Fitting a minibinder to the archaeal protein DRP10_00435

The surface this binder covers is a patch of beta strands and neighboring loops on DRP10_00435, a UPF0235 protein from Candidatus Aenigmatarchaeota archaeon. The strands offer lysines, a tyrosine and an isoleucine, while the loops are mostly polar, with a leucine among them. All structures and outcomes here come from a prediction model, and real binding may differ.

The target sequence: MEVQKTKEGIRFKVKVQPKSSRNEFAGLYHDALKIKLTAQPLEGKANKALIDFLADWFGVKKSQVEIVSGQLSNIKIIKVIGDGSNLMKRIRELTSS

The starting binder, 89 residues long: DPPFPFLPEKPGEPAEYHFEEEGRIIFVDVYYLGNGRYEIRINTEDGKVLRLRVSKKKIKTRKRALRLFRKFARELLRSKKEVIEVEVN

Folding the sequences together gives this model.
Amino acid sequence: MEVQKTKEGIRFKVKVQPKSSRNEFAGLYHDALKIKLTAQPLEGKANKALIDFLADWFGVKKSQVEIVSGQLSNIKIIKVIGDGSNLMKRIRELTSS
Amino acid sequence: DPPFPFLPEKPGEPAEYHFEEEGRIIFVDVYYLGNGRYEIRINTEDGKVLRLRVSKKKIKTRKRALRLFRKFARELLRSKKEVIEVEVN
Repeated sequence: MEVQKTKEGIRFKVKVQPKSSRNEFAGLYHDALKIKLTAQPLEGKANKALIDFLADWFGVKKSQVEIVSGQLSNIKIIKVIGDGSNLMKRIRELTSS
Repeated sequence: DPPFPFLPEKPGEPAEYHFEEEGRIIFVDVYYLGNGRYEIRINTEDGKVLRLRVSKKKIKTRKRALRLFRKFARELLRSKKEVIEVEVN
């Protein structure tokens, strides 16, 4: 998985799987970070759940998590605003294997 | 031809596939909607999506399903639209 460190924070690709039994990270699917969400596949509900889940996990405000592209797709580009070095360290904990 | 391995027969988690079309990786999620109906989401890496609703007979075999996936993946890749909605009766 490629995580881009930017001046504002980090960017990365996710694959969202709605209608799951719990919200959780589910490893990689191809080169995307797979995230399972309990939310229904309706655009607004799944997107809100994704932002809430990531903000909670990174320990940032919801306004610091943005869907840059793929609002209506299961493949999304995510931006997390914050200290890029800390955010990078945090996300690498998911992708170390 | 047998059905897709792990094609969902109950509402819940989708069946997940990916393949290469026109030099691009295409991601496909297949959701069972009940009553023999499916929603298929075909996604590009840059976040374009085509959503189609089909009956089981259109995707009953691997060959039929892949033909349908590739057809609509090509339509999506060639379109300027971010979202395409299709009903296949």

The binder meets the target mainly through its own strands. Its first strand runs past target Y29, its acidic side chains meet target K13, K15 and K34, and its later strands face the target loop from G70 to N74. Every swap is made in the binder and compared with the running best, initially the starting design.

Q: What does G47→N do?

A: The variant is inferior by the score. Binder G47 sits in a loop and only grazes target G70, S73 and I75. With asparagine there, the model cannot place the binder reliably, so there are no new contacts to interpret. The starting design stays.

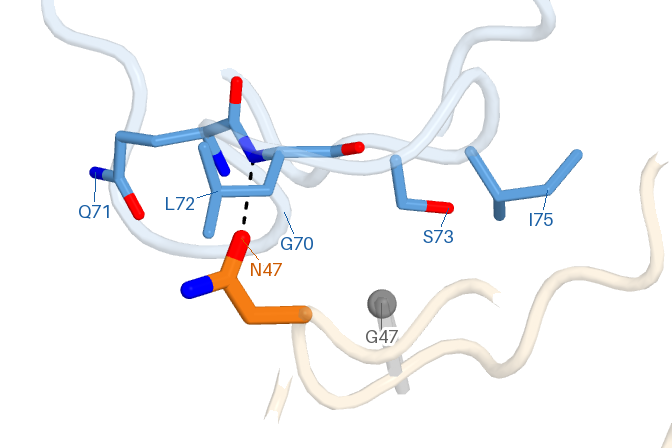
G47→N near target G70, Q71, L72, S73 and I75, with the old side chain gray, the new one orange and target residues blue. The close-ups each come from a single predicted structure, whose polar contacts are dashed; the text counts only contacts that most of the models share.

Q: How does G12→D fare?

A: It is superior by the score and becomes the running best. This loop glycine brushes target K19, and the aspartate brushes Q17 and K19. Elsewhere, binder E16 gains a backbone hydrogen bond to target Y29 and binder H18 packs against target H30, while binder E13 loses its bond to Q17. An acid may suit this lysine-rich neighborhood, though D12 forms no salt bridge.

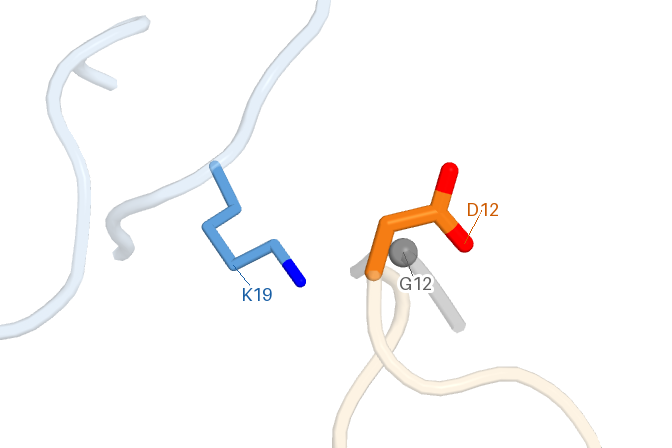
G12→D beside target K19.

Q: What happens with G47→N/E82→N?

A: The pair is about level by the score. N47 now rests against target G70 and L72 and hydrogen bonds to the backbone of Q71 and L72. Loop position 82 goes from no steady contact to a faint one with L72.

Nearby, binder N43 gives up its bond to target S73 and its packing against I75 to lean on N74. Binder T44 gains a backbone bond to S73, and binder D46 loses one to target S69. Gains and losses may cancel, and neither swap is kept.

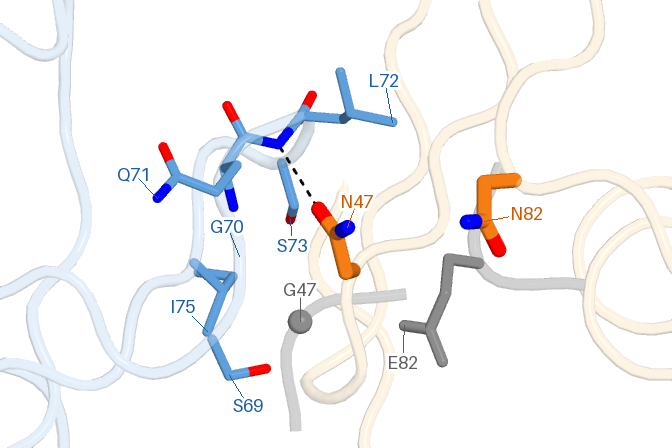
G47→N/E82→N with target S69 through S73 and I75.

Q: And G47→N alone, now that D12 is present?

A: By the score, this is far inferior. The glycine's light contacts give way to a complex the model cannot settle. Glycine allows backbone shapes that other residues find costly, which may matter in this loop, although the previous step shows that asparagine can fit. G47 stays.

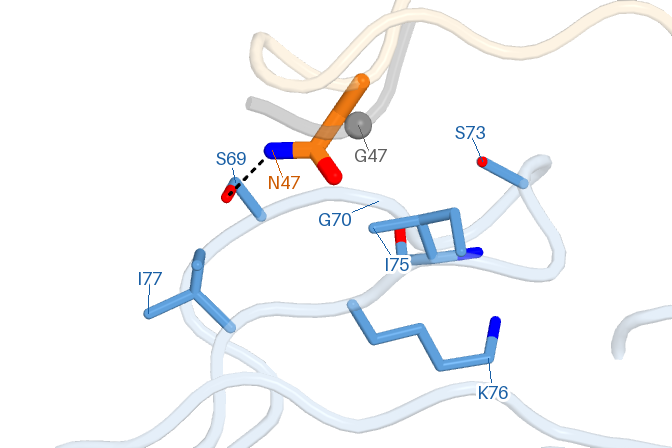
G47→N near target S69, G70, S73, I75, K76 and I77.

Q: What comes of F27→H?

A: The result is far inferior by the score and is dropped. F27, on the binder's second strand, packs against target Y29, H30 and I75. Histidine keeps a ring but is smaller and more polar, and no dependable binding arrangement emerges. This patch probably needs the greasier surface of phenylalanine.

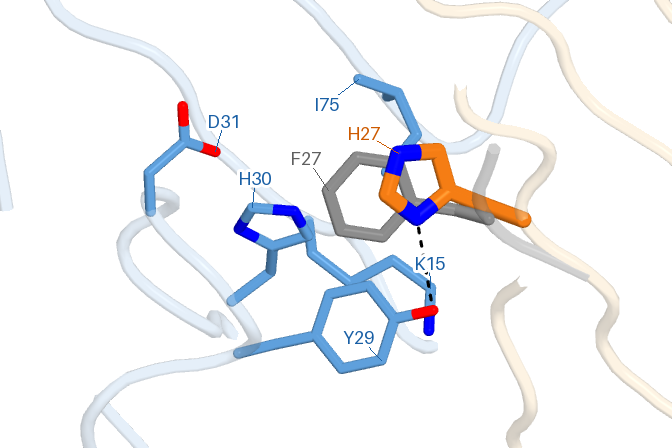
F27→H among target K15, Y29, H30, D31 and I75.

Q: How does the design respond to E16→Q?

A: It comes out far inferior by the score. On the first strand, E16 forms salt bridges with target K15 and K34, packs against K15 and Y29, and makes a backbone bond to Y29. Glutamine has nearly the same shape without the charge, and the binder's position becomes uncertain. That points to the charge as important, and E16 stays.

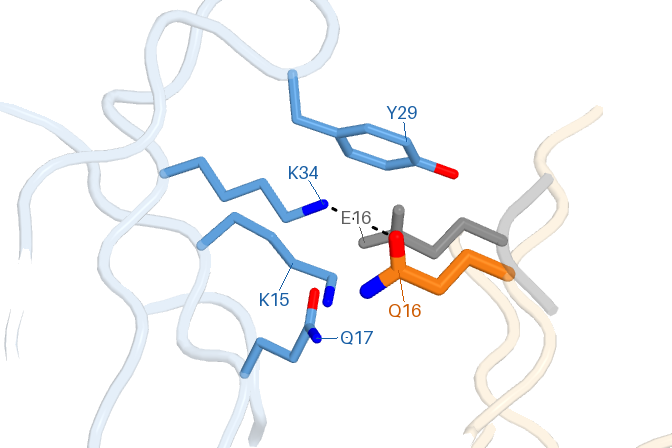
E16→Q with target K15, Q17, Y29 and K34.

Q: What about Y17→P, next door?

A: The score rates this swap far inferior. Binder Y17 holds target Y29 through a backbone hydrogen bond, and with proline the model finds no convincing complex. Proline lacks a backbone NH and fits poorly within strands, so it plausibly disrupts this edge of the interface. It is discarded.

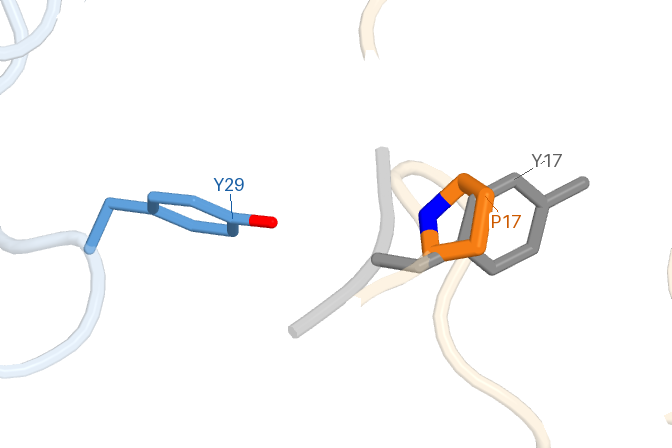
Y17→P beside target Y29.

Q: Where does D29→N leave the design?

A: It leaves it far inferior by the score. Binder D29, on the second strand, makes a salt bridge with target K15 and a hydrogen bond to N74. Asparagine could still hydrogen bond but cannot supply the charge, and the predicted complex becomes unreliable. As at position 16, an acid facing K15 seems to matter, so D29 remains.

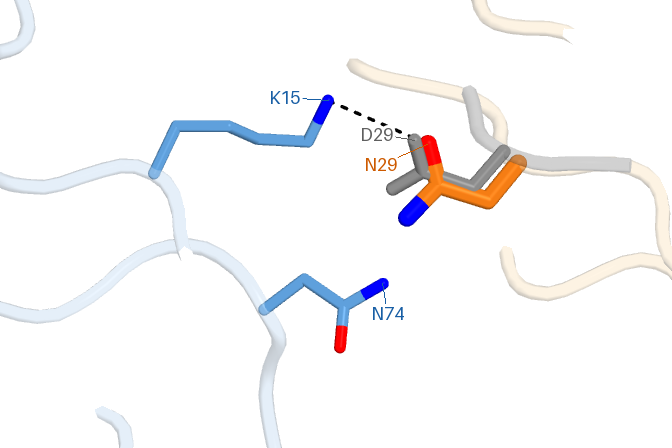
D29→N with target K15 and N74.

Q: What is the effect of H18→V?

A: The valine version is inferior by the score and is set aside. H18, on the first strand, hydrogen bonds to target Y29 and packs against Y29 and H30. Valine hardly reaches either, and binder E16 also loses its backbone bond to Y29. A short, nonpolar side chain apparently cannot replace the ring's reach and polarity.

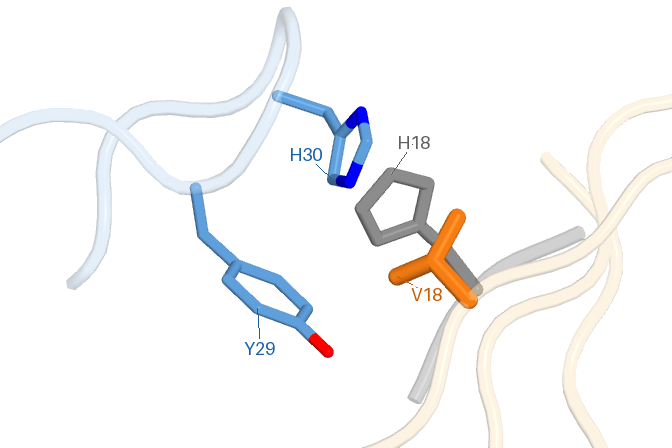
H18→V beside target Y29 and H30.

Q: How does P14→I/G47→N turn out?

A: Together they are far inferior by the score. Binder P14, in a loop, has only a light contact with target Q17, and G47 skims G70, S73 and I75. The variant has no trustworthy placement and is dropped. Since G47→N alone does similar harm on this background, little can be said about the isoleucine.

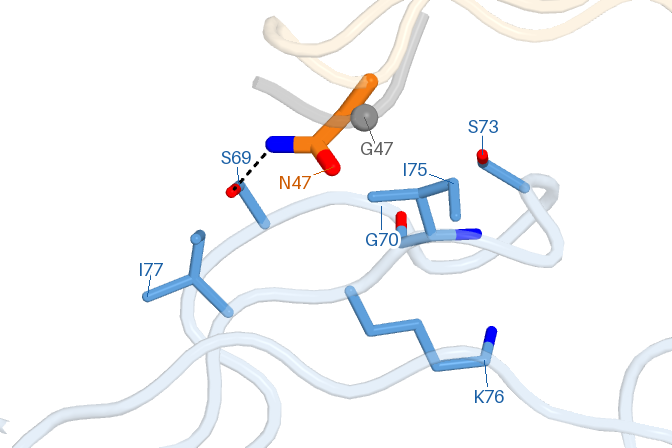
The G47→N swap near target S69, G70, S73, I75, K76 and I77.

Q: What does Y17→V/V83→M bring?

A: It is essentially unchanged by the score, and the running best stands. V17 keeps the backbone bond to target Y29, and M83, on the fifth strand, packs against target L72 as valine does. Set beside the proline result, this suggests that position 17 contributes mainly through its backbone.

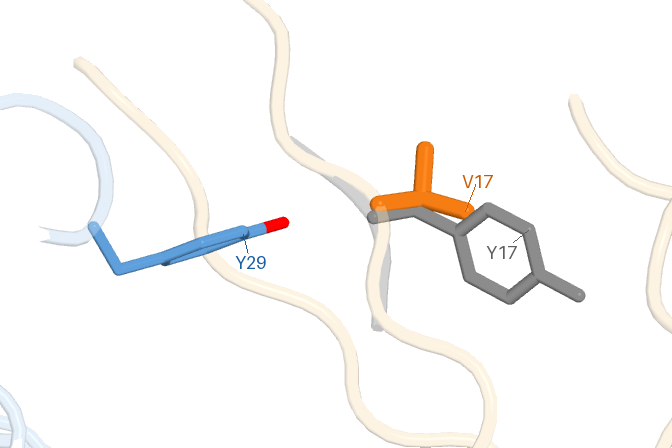
The Y17→V swap beside target Y29.

Q: What follows from R41→S/G47→N?

A: This pair is superior by the score, and both swaps join D12 in the running best. R41, on the third strand, hydrogen bonds to target N74, which serine only just reaches. N47 goes beyond glycine's faint contacts, packing against target G70 and L72 and bonding to the backbone of Q71, L72 and S73. An amide suits a loop with exposed backbone groups.

Elsewhere, binder H18 gains a backbone bond to target Y29, binder F27 adds packing against target K15, and binder N43 shifts its packing from target I75 to N74. The bonds from binder Y31 to target N74 and binder D46 to target S69 disappear. Trimming the arginine may let the loop settle where N47 can engage it, but R41→S is never tested alone, so the credit belongs to the pair.

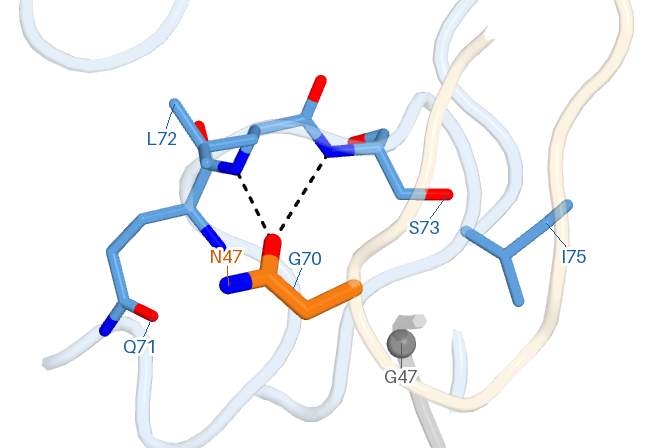
The G47→N swap with target G70, Q71, L72, S73 and I75.

Q: What does D12→L change?

A: The design becomes far inferior by the score, so D12 stays. In the running best, the aspartate lies against target S20, whereas leucine only grazes Q17 and K19. Binder H18 loses its backbone bond to target Y29, and binder N47 loses its bond to the S73 backbone. A greasy side chain probably suits this polar spot poorly.

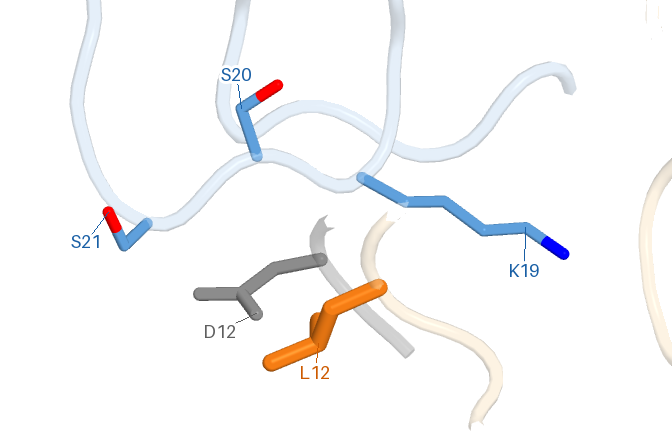
D12→L near target K19, S20 and S21.

Q: How about E16→S/E45→K?

A: The combination scores as far inferior and is not kept. Binder E16 bridges to target K15 and K34, while loop residue E45 bridges to target K13 and sits near the like-charged target D31. Lysine might favor D31 but would face K13 with the same charge, and serine cannot form salt bridges. The model loses any clear placement, and the blame cannot be divided between the swaps.

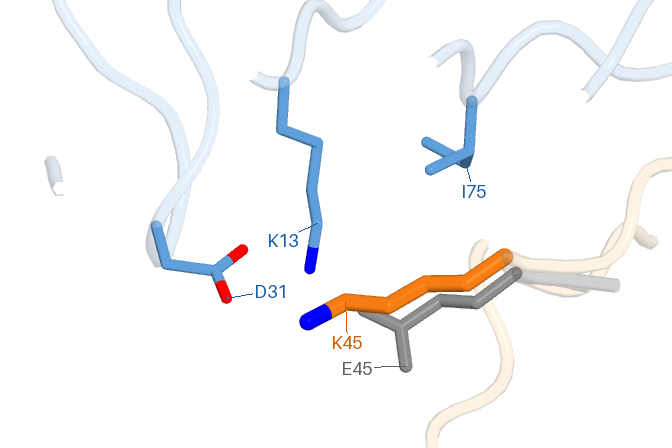
The E45→K swap, laid onto the earlier design's pose, with target K13, D31 and I75.

Q: What is the result of V49→A?

A: Alanine is superior by the score and enters the running best. By now V49, on the fourth strand, has only slight contact with target L72, and alanine lightly meets L72 and S73. Binder D29 loses its bond to target N74, and binder N47 its bond to the S73 backbone. The contacts do not explain the gain, though a smaller side chain may give the target loop room.

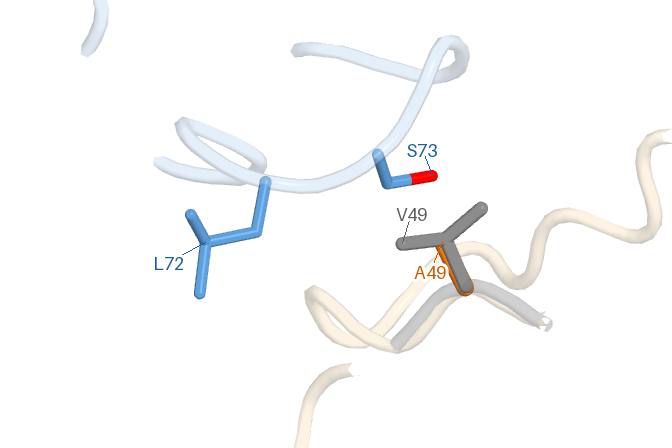
V49→A beside target L72 and S73.

Q: How does E16→V compare?

A: It proves inferior by the score, and glutamate is retained. Valine still packs against target Y29 but loses the salt bridges to K15 and K34, along with the packing against K34. Its liking for strands may help preserve the arrangement, yet every variant lacking this acid falls behind.

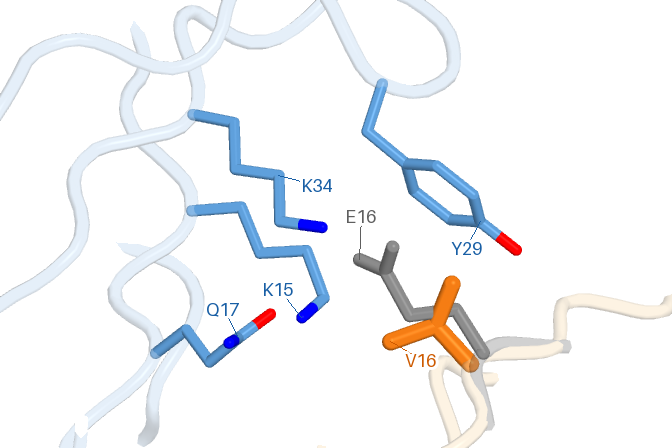
E16→V with target K15, Q17, Y29 and K34.

Q: What happens with A49→L?

A: Leucine is far inferior by the score, so A49 stays. Alanine brushes target L72 and S73, while the larger leucine manages only a faint contact with L72. Alanine also outperforms valine here, which suggests that bulk is unwelcome, although the contacts reveal no clash.

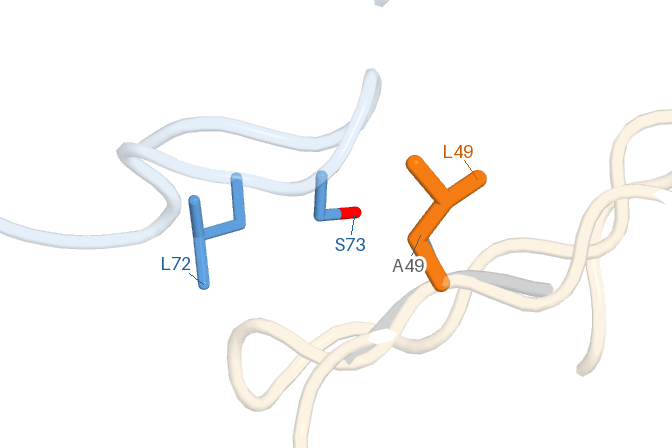
A49→L beside target L72 and S73.

The best design overall carries G12→D/R41→S/G47→N/V49→A. It is far superior to the start by the score, and its interface is predicted with confidence.

Its sequence: DPPFPFLPEKPDEPAEYHFEEEGRIIFVDVYYLGNGRYEISINTEDNKALRLRVSKKKIKTRKRALRLFRKFARELLRSKKEVIEVEVN

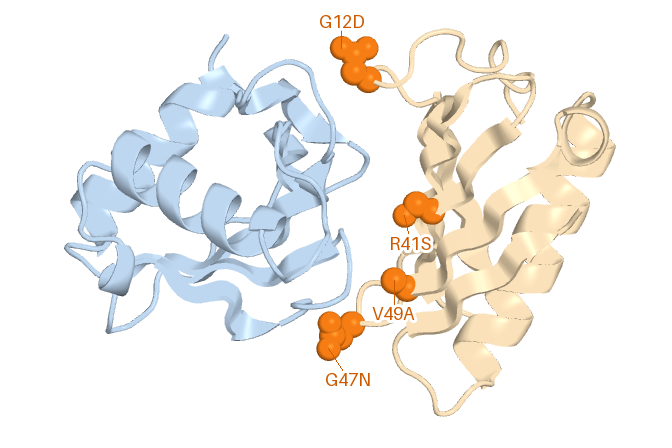
The final complex, with the target pale blue, the binder pale orange and the side chains that differ from the start as orange spheres.

For this target, the predictions favor acids facing the lysines: binder E16 against target K15 and K34, and binder D29 against K15. Binder E45 and E39 also pair with target K13 and K19, though neither is tested alone. Around target Y29 and H30, the model prefers a hydrophobic ring at binder position 27, histidine at 18 and a backbone able to hydrogen bond at 17.

Along the target's G70 to N74 loop, the predictions favor asparagine at binder position 47 when accompanied by serine at 41, a small residue at 49, and nonpolar packing from 83 against target L72. At binder position 12, they prefer aspartate. The changes to avoid are neutralizing the acids at 16 or 29, proline at 17, a more polar ring at 27, valine at 18, leucine at 12 or 49, and asparagine at 47 on its own.